The target is a DUF2007 domain-containing protein from Bacteroidota.

Target sequence: MKDWTIVYKASISSRAEIVKGVLKDRDIEAVIVNKKDSTVHISHGQIEVLVPNDHLLKAIKIVKDDITFE

Starting nanobody, numbered sequentially along the chain: QVQLQESGGGLVQAGGSLKLSCTASGLTNIVLEMGWFRQIARKKREFVASIDLILGSTNYLDSVKGRFIISRDDAKNTLYLQMNSLKPEDTAVYYCAAKRGIAPFYDESYYDYWGQGTQVTVSS

Backbone model:
């Protein structure tokens, strides 16, 4: 069974989409979960990018090395 | 579910040392970073130190850099904060925290799991 985990969190949806795109370009599946739009106020201002567990370490390195928003 | 439990707080004279511990259990999600925050009376919780559990890199609040050392023992699932050269202004409730995913290490709003806190009191 395929398990997913969070690789990246942001308050800005465009940043999450960029992260997803970069991961897809490197053949890593990614999905975005937008906690801002939850009908239950689970989290404020949090947008999560998730990847399969077996790709997590590669995904972390890609995000840390290739993506700069500052 | 992740549960965090702090220990090691107490009363110490200025110039003294304490070592805080944080034992983590129920690691059902991959936690990427752990850290310490502190609550000084009637102030916002402030970042103290963090460690990246994958890369091992550390970050410190400027006022504690060189005096506090964050470390971990993977075999015991335990995070430590060695606090040296303590000052009265270090008096606070110290909280252990953990976060999933890459997010700013200093921003408490991204930390998913929190301990109950342990009081550190530094007398002059």
């Amino acid at each position: 069974m395929k398990d997913w985990t969070i690789v990246y969190k942001a308050s800005i949806s465009s940043r999450a989409e960029i992260v997803k795109g970069v991961l897809k370009d490197r053949d890593i599946e990614a999905v975005i979960v937008n906690k801002k739009d939850s009908t239950v106020h689970i989290s404020h201002g949090q947008i999560e990018v998730l990847v399969p567990n077996d790709h997590l370490l590669k995904a972390i390195k890609i995000v840390k090395d290739d993506i700069t928003f500052e | 579910q992740v549960q965090l439990q702090e220990s090691g707080g107490g009363l110490v004279q200025a110039g003294g040392s304490l070592k805080l511990s944080c034992t983590a259990s129920g690691l059902t999600n991959i936690v990427l970073e752990m850290g310490w925050f502190r609550q000084i009376a009637r102030k916002k919780r402030e970042f103290v130190a963090s460690i990246d559990l994958i890369l091992g890199s550390t970050n410190y609040l400027d006022s504690v850099k060189g005096r506090f050392i964050i470390s971990r023992d993977d075999a015991k699932n335990t995070l430590y904060l060695q606090m040296n050269s303590l000052k009265p202004e270090d008096t606070a409730v110290y909280y252990c925290a953990a976060k999933r995913g890459i997010a700013p290490f200093y921003d408490e709003s991204y930390y998913d799991y929190w301990g109950q806190g342990t009081q550190v009191t530094v007398s002059s």

All structures and binding effects described here are predicted by computation rather than measured.

## Step 1: I102P, S109D

Both mutations lie in the nanobody's CDR3. I102 pairs its backbone with target V7 and K9 and rests its side chain among target Y8, I60, V63 and K64. S109 makes a backbone hydrogen bond with target Q46. Predicted affinity falls sharply, and no reliable complex emerges. Proline lacks an amide hydrogen and may break the pairing, although S109D could also contribute.

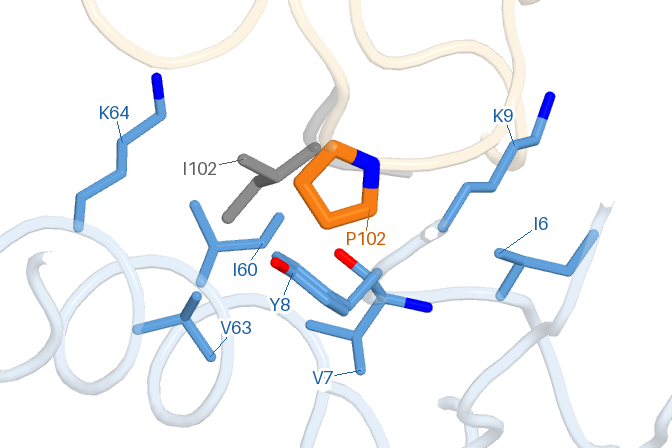
I102P laid onto the earlier pose, with the old side chain gray, the new one orange and target residues, including V7 and K9, blue. Dashes in these pictures mark polar contacts in a single prediction; the text follows the consensus of the predictions, so the two can differ.

## Step 2: R100Y, G101Y

In CDR3, R100 lies against target I6 and has a backbone hydrogen bond with K9, while G101 skims target I6, V7 and Y8. The variant is predicted to bind far more weakly. Its placement is uncertain, but two adjacent rings may crowd the target strand.

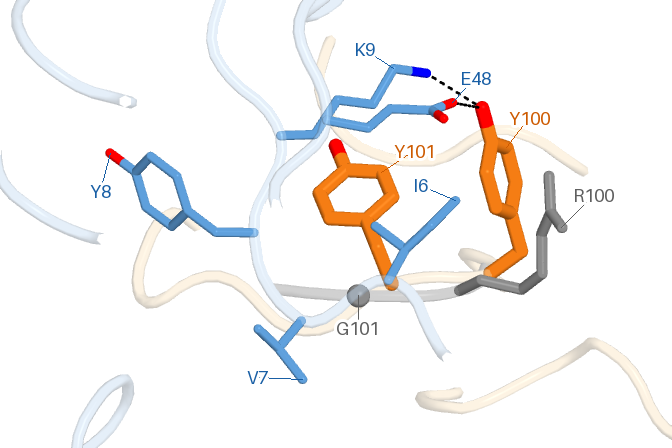
R100Y and G101Y beside target I6, V7, Y8 and K9.

## Step 3: G101N, Y110G

G101 gains a side chain beside that strand, while Y110 loses the ring that contacts target K9 and Q46. A large fall in predicted affinity follows, with no dependable binding mode. Crowding at 101 and lost packing at 110 are both plausible causes.

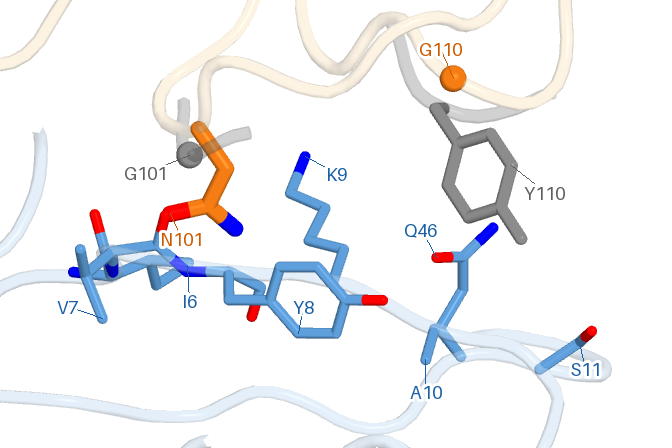
Y110G and G101N laid onto the earlier pose, near target Y8, K9 and Q46.

## Step 4: I54F, R100E, Y110F

I54 in CDR2 touches target L57, while R100 and Y110 both contact target K9. Predicted affinity rises, and this variant becomes the working design. F54 spans L57, I60 and K61 on the target helix, F110 adds target A10, and I102 gains target F69. E100 loses target I6 but keeps its backbone bond. Broader packing and a negative charge near target K9 may both help, though no single mutation can be credited.

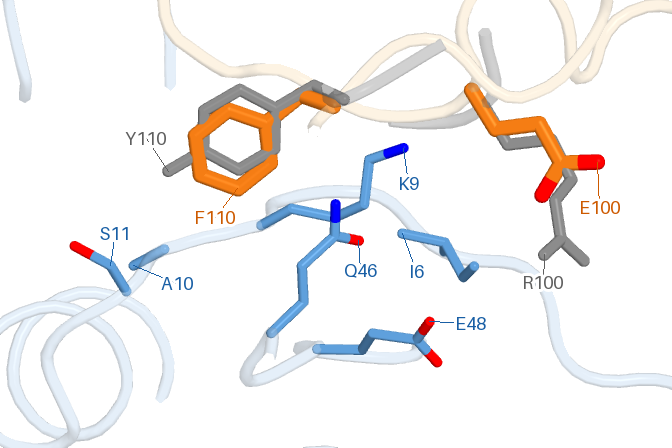
Y110F and R100E with target I6, K9, A10 and Q46.

## Step 5: F110T

Threonine replaces the ring covering target K9, A10 and Q46. This alone makes predicted affinity fall steeply and leaves the complex poorly defined. A short, polar side chain probably cannot span the patch.

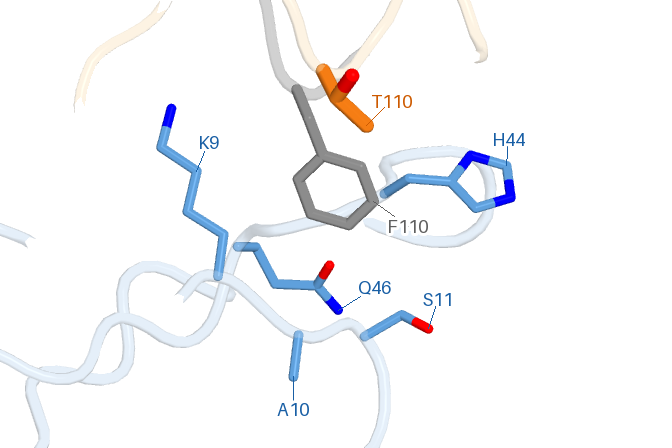
F110T facing target K9, A10 and Q46.

## Step 6: I102R

I102 sits among target Y8, I60, V63, K64 and F69. With arginine there, the nanobody is predicted to bind much more weakly and has no convincing placement. The likely cost is putting a positive charge in a largely hydrophobic pocket bordered by lysine.

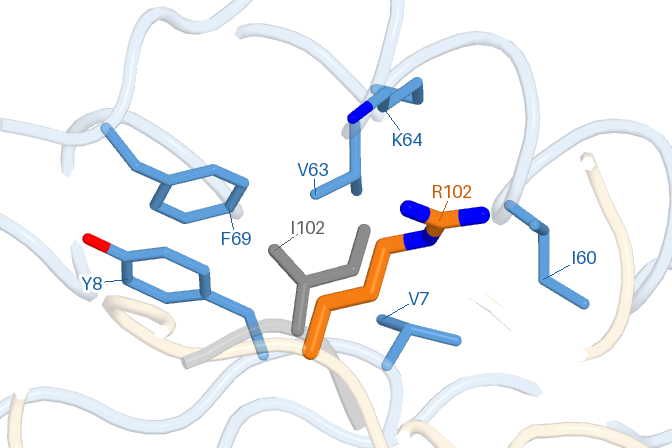
I102R among target Y8, I60, V63, K64 and F69.

## Step 7: D52G, F110Y

D52 in CDR2 forms a salt bridge with target K64, and F110, over target K9, reverts to tyrosine. Predicted affinity falls heavily, and the new contacts cannot be assigned. Because the starting design accommodates Y110, removal of the salt bridge is the likelier cause, though it is not isolated.

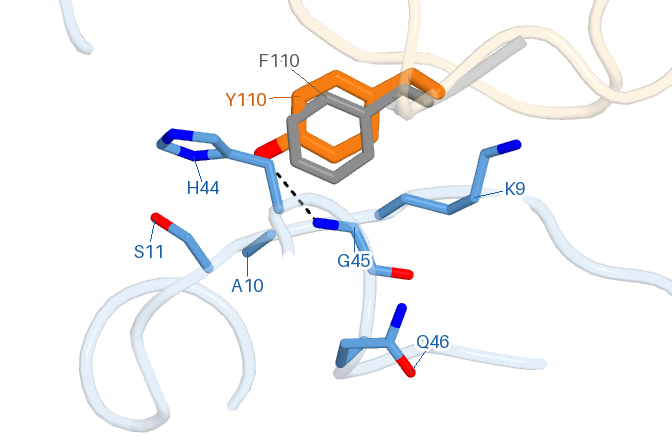
F110Y near target K9, A10 and Q46.

## Step 8: L32I, A103S, D112E

L32 in CDR1 contacts target I60. In CDR3, A103 leans on target K9 and D112 forms a salt bridge with it. Much weaker binding is predicted. The I60 contact and salt bridge persist, but S103 only grazes K9. Binder S109 loses its bond with target Q46, and F110 trades target A10 and Q46 for G45. Together, these conservative mutations appear to shift CDR3.

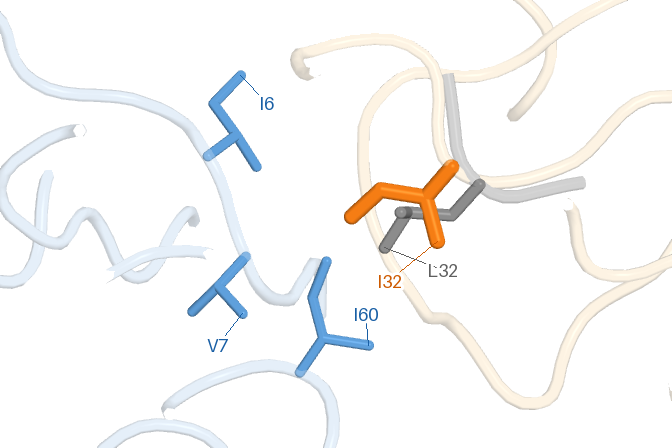
L32I with target I6, V7 and I60.

## Step 9: L32G, F54V, F110R

L32 and F54 meet the target helix around I60, and F110 covers target K9. Predicted affinity falls far below that of the working design, without a trustworthy pose. Smaller side chains may leave the helix uncovered, and arginine may repel K9.

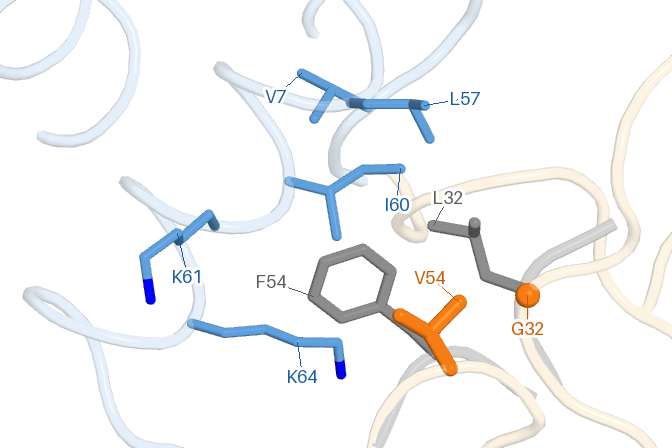
F54V and L32G laid onto the earlier pose, by target L57, I60 and K61.

## Step 10: A103T

The methyl group of A103 rests against target K9. Threonine brings a steep fall in predicted affinity, and the binding mode becomes uncertain. Its branched, more polar side chain probably fits poorly so close to the paired backbones.

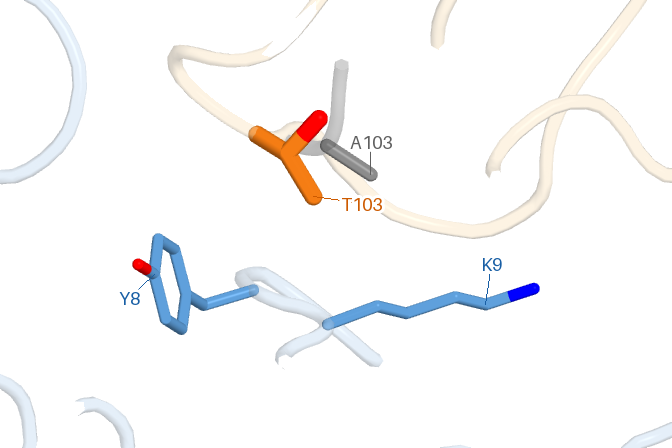
A103T beside target Y8 and K9.

## Step 11: F54A, I102W

F54 lies along target L57, I60 and K61, and I102 occupies the neighbouring pocket. This pair is predicted to bind far more weakly, with no clear docking geometry. Tryptophan may overfill the pocket, while alanine would give up helix coverage.

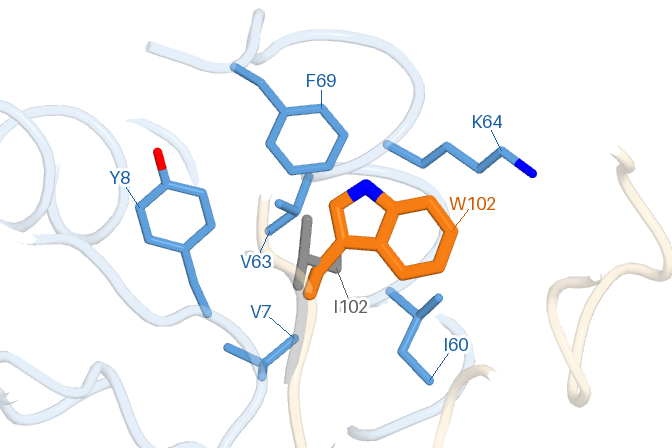
I102W among target Y8, I60, V63 and F69.

## Step 12: E100R, G101A, F110Y

E100 and F110, both contacting target K9, revert to their starting residues, and G101 gains a methyl group beside the target strand. Predicted affinity falls sharply, and no credible complex results. The starting design tolerates both restored residues, which suggests, without proving, that position 101 needs glycine's small size or backbone flexibility.

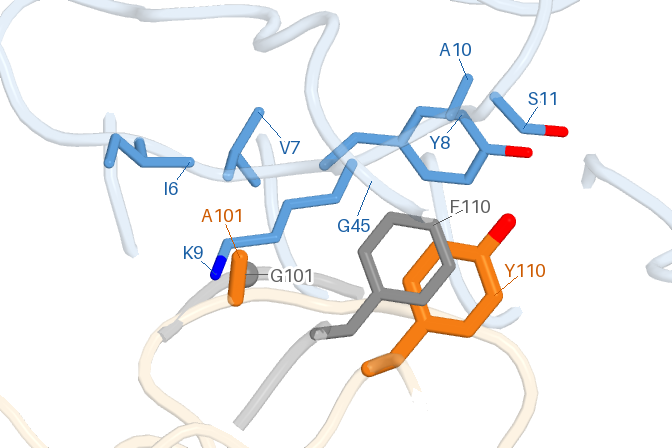
F110Y and G101A along target I6 to S11.

## Step 13: I102L, A103E, F110N

These mutations alter the pocket residue I102 and two side chains that flank target K9, A103 and F110. The predicted result is much weaker binding, with contacts too uncertain to interpret. Steps 5 and 10 make ring loss at 110 and added bulk at 103 reasonable suspects.

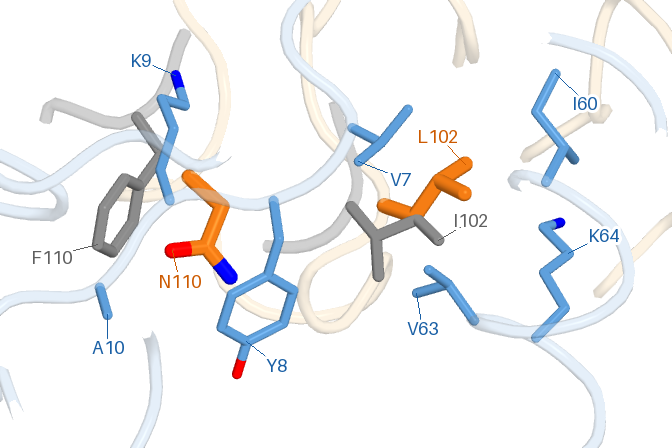
I102L and F110N with target Y8, K9, A10 and I60.

## Step 14: N29S, I102L

N29 in CDR1 brushes target L56, and I102 fills the pocket between target strand and helix. Predicted affinity falls, though less severely than in step 13. S29 remains peripheral, while L102 keeps the backbone pairing and most pocket contacts but loses target Y8. Isoleucine's branching may suit the pocket better, although an effect of N29S is not excluded.

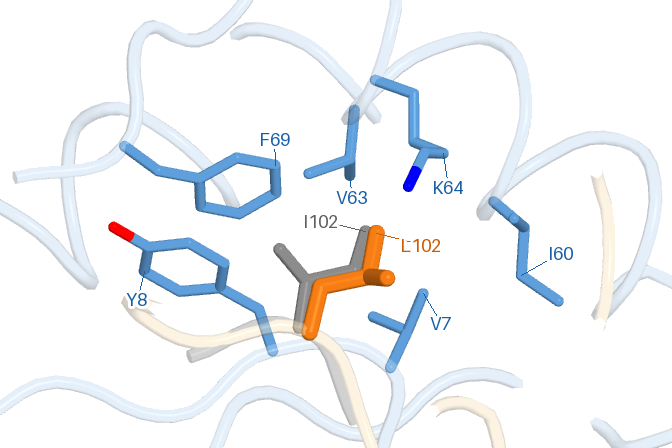
I102L among target Y8, I60, V63, K64 and F69.

## Step 15: L55M, D112R

L55 in CDR2 lies against target K64, and D112 pairs with the charge of target K9. Predicted affinity falls a long way, and the nanobody cannot be placed reliably. Turning a salt bridge into repulsion is a likely explanation, with methionine's share unknown.

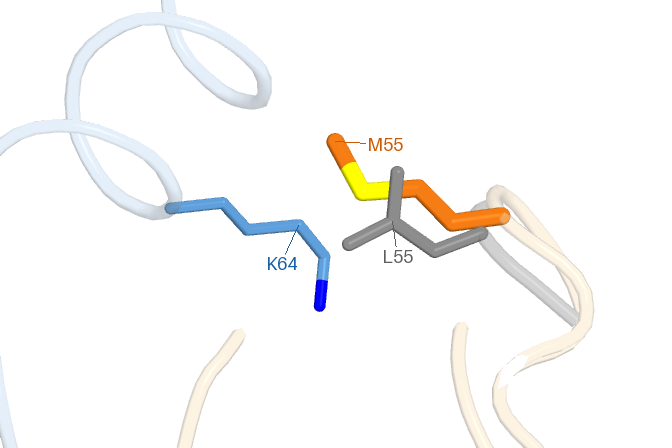
L55M next to target K64.

## Step 16: I30S

I30 in CDR1 contacts target T5. The serine variant is predicted to bind more tightly and becomes the working design. S30 only skims target T5, I6 and L56, and binder I102 loses target F69, so the contacts do not explain the gain. A small polar residue may simply suit the interface edge.

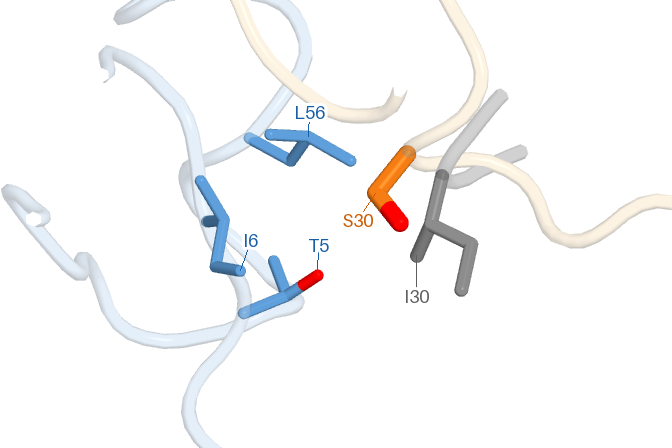
I30S near target T5, I6 and L56.

## Step 17: F110L

Leucine replaces the aromatic ring over target K9, A10 and Q46. Predicted affinity falls markedly. L110 retains the backbone hydrogen bond with K9 and the Q46 contact, but no longer packs against K9 or A10. Hydrophobicity alone seems insufficient without the ring's broad, flat face.

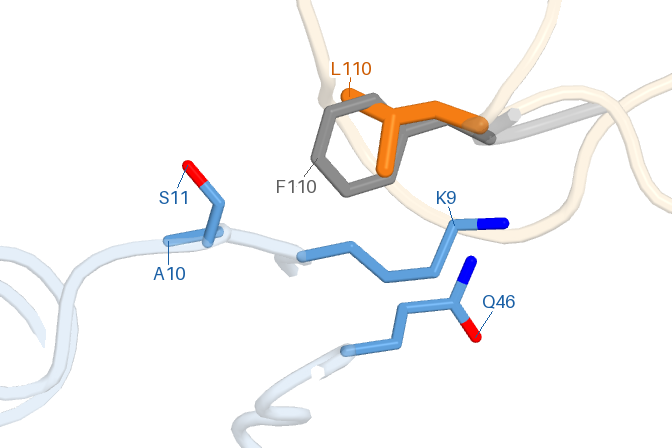
F110L facing target K9, A10 and Q46.

## Step 18: K99L, E108R

In CDR3, K99 makes only glancing contact with target K9, and E108 has no persistent partner. Predicted affinity rises, and both mutations join the working design. L99 and R108 remain equally peripheral, so their contacts offer no explanation. Removing a positive charge near target K9 may help, but the two effects are not separated.

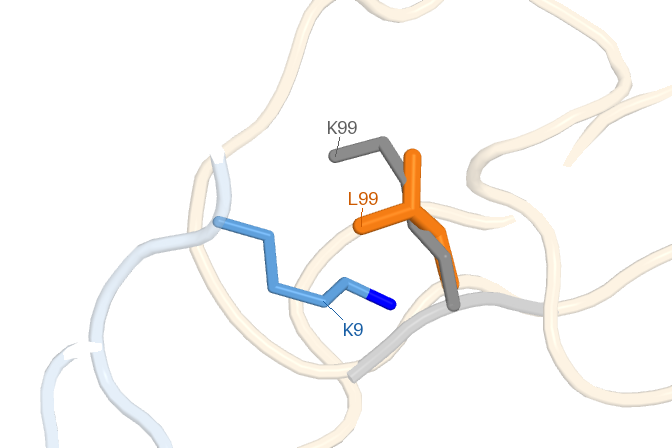
K99L beside target K9.

## Final design

The best design carries I30S, I54F, K99L, R100E, E108R and Y110F. It has a confidently modelled interface and is predicted to bind far more tightly than the starting nanobody.

Final sequence: QVQLQESGGGLVQAGGSLKLSCTASGLTNSVLEMGWFRQIARKKREFVASIDLFLGSTNYLDSVKGRFIISRDDAKNTLYLQMNSLKPEDTAVYYCAALEGIAPFYDRSFYDYWGQGTQVTVSS

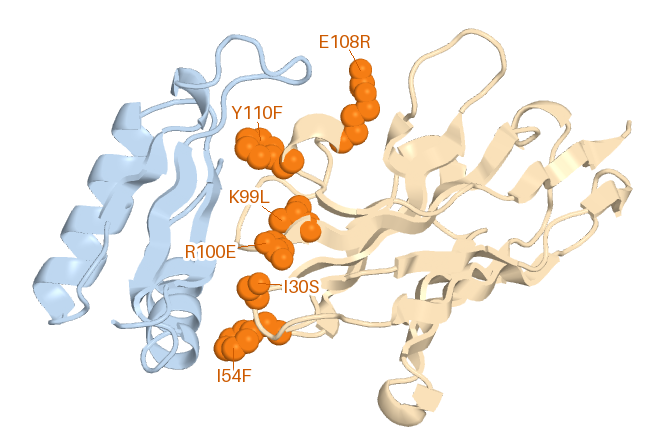
The final complex, with the target pale blue, the nanobody pale orange and side chains that differ from the start as orange spheres.

The predictions favor a binder that pairs CDR3 with the target strand at V7 and K9 while covering the adjacent helix. Binder I102 links the two surfaces through its backbone bonds and a branched hydrophobic side chain, with small G101 and A103 on either side. Around target K9, the preferred partners are an aromatic ring at binder position 110 and an acidic residue at 112. On the helix, hydrophobic binder residues L32, F54 and L55 cover target I60, K61 and K64, and binder D52 supplies a salt bridge to K64.

Single mutations argue against arginine at 102, threonine at 103 and loss of the ring at 110. Combined mutations suggest, less firmly, avoiding any side chain at 101, proline or tryptophan at 102, smaller residues against the helix and loss of either salt bridge. Peripheral binder positions such as 30, 99 and 108 appear to offer more room for raising predicted affinity.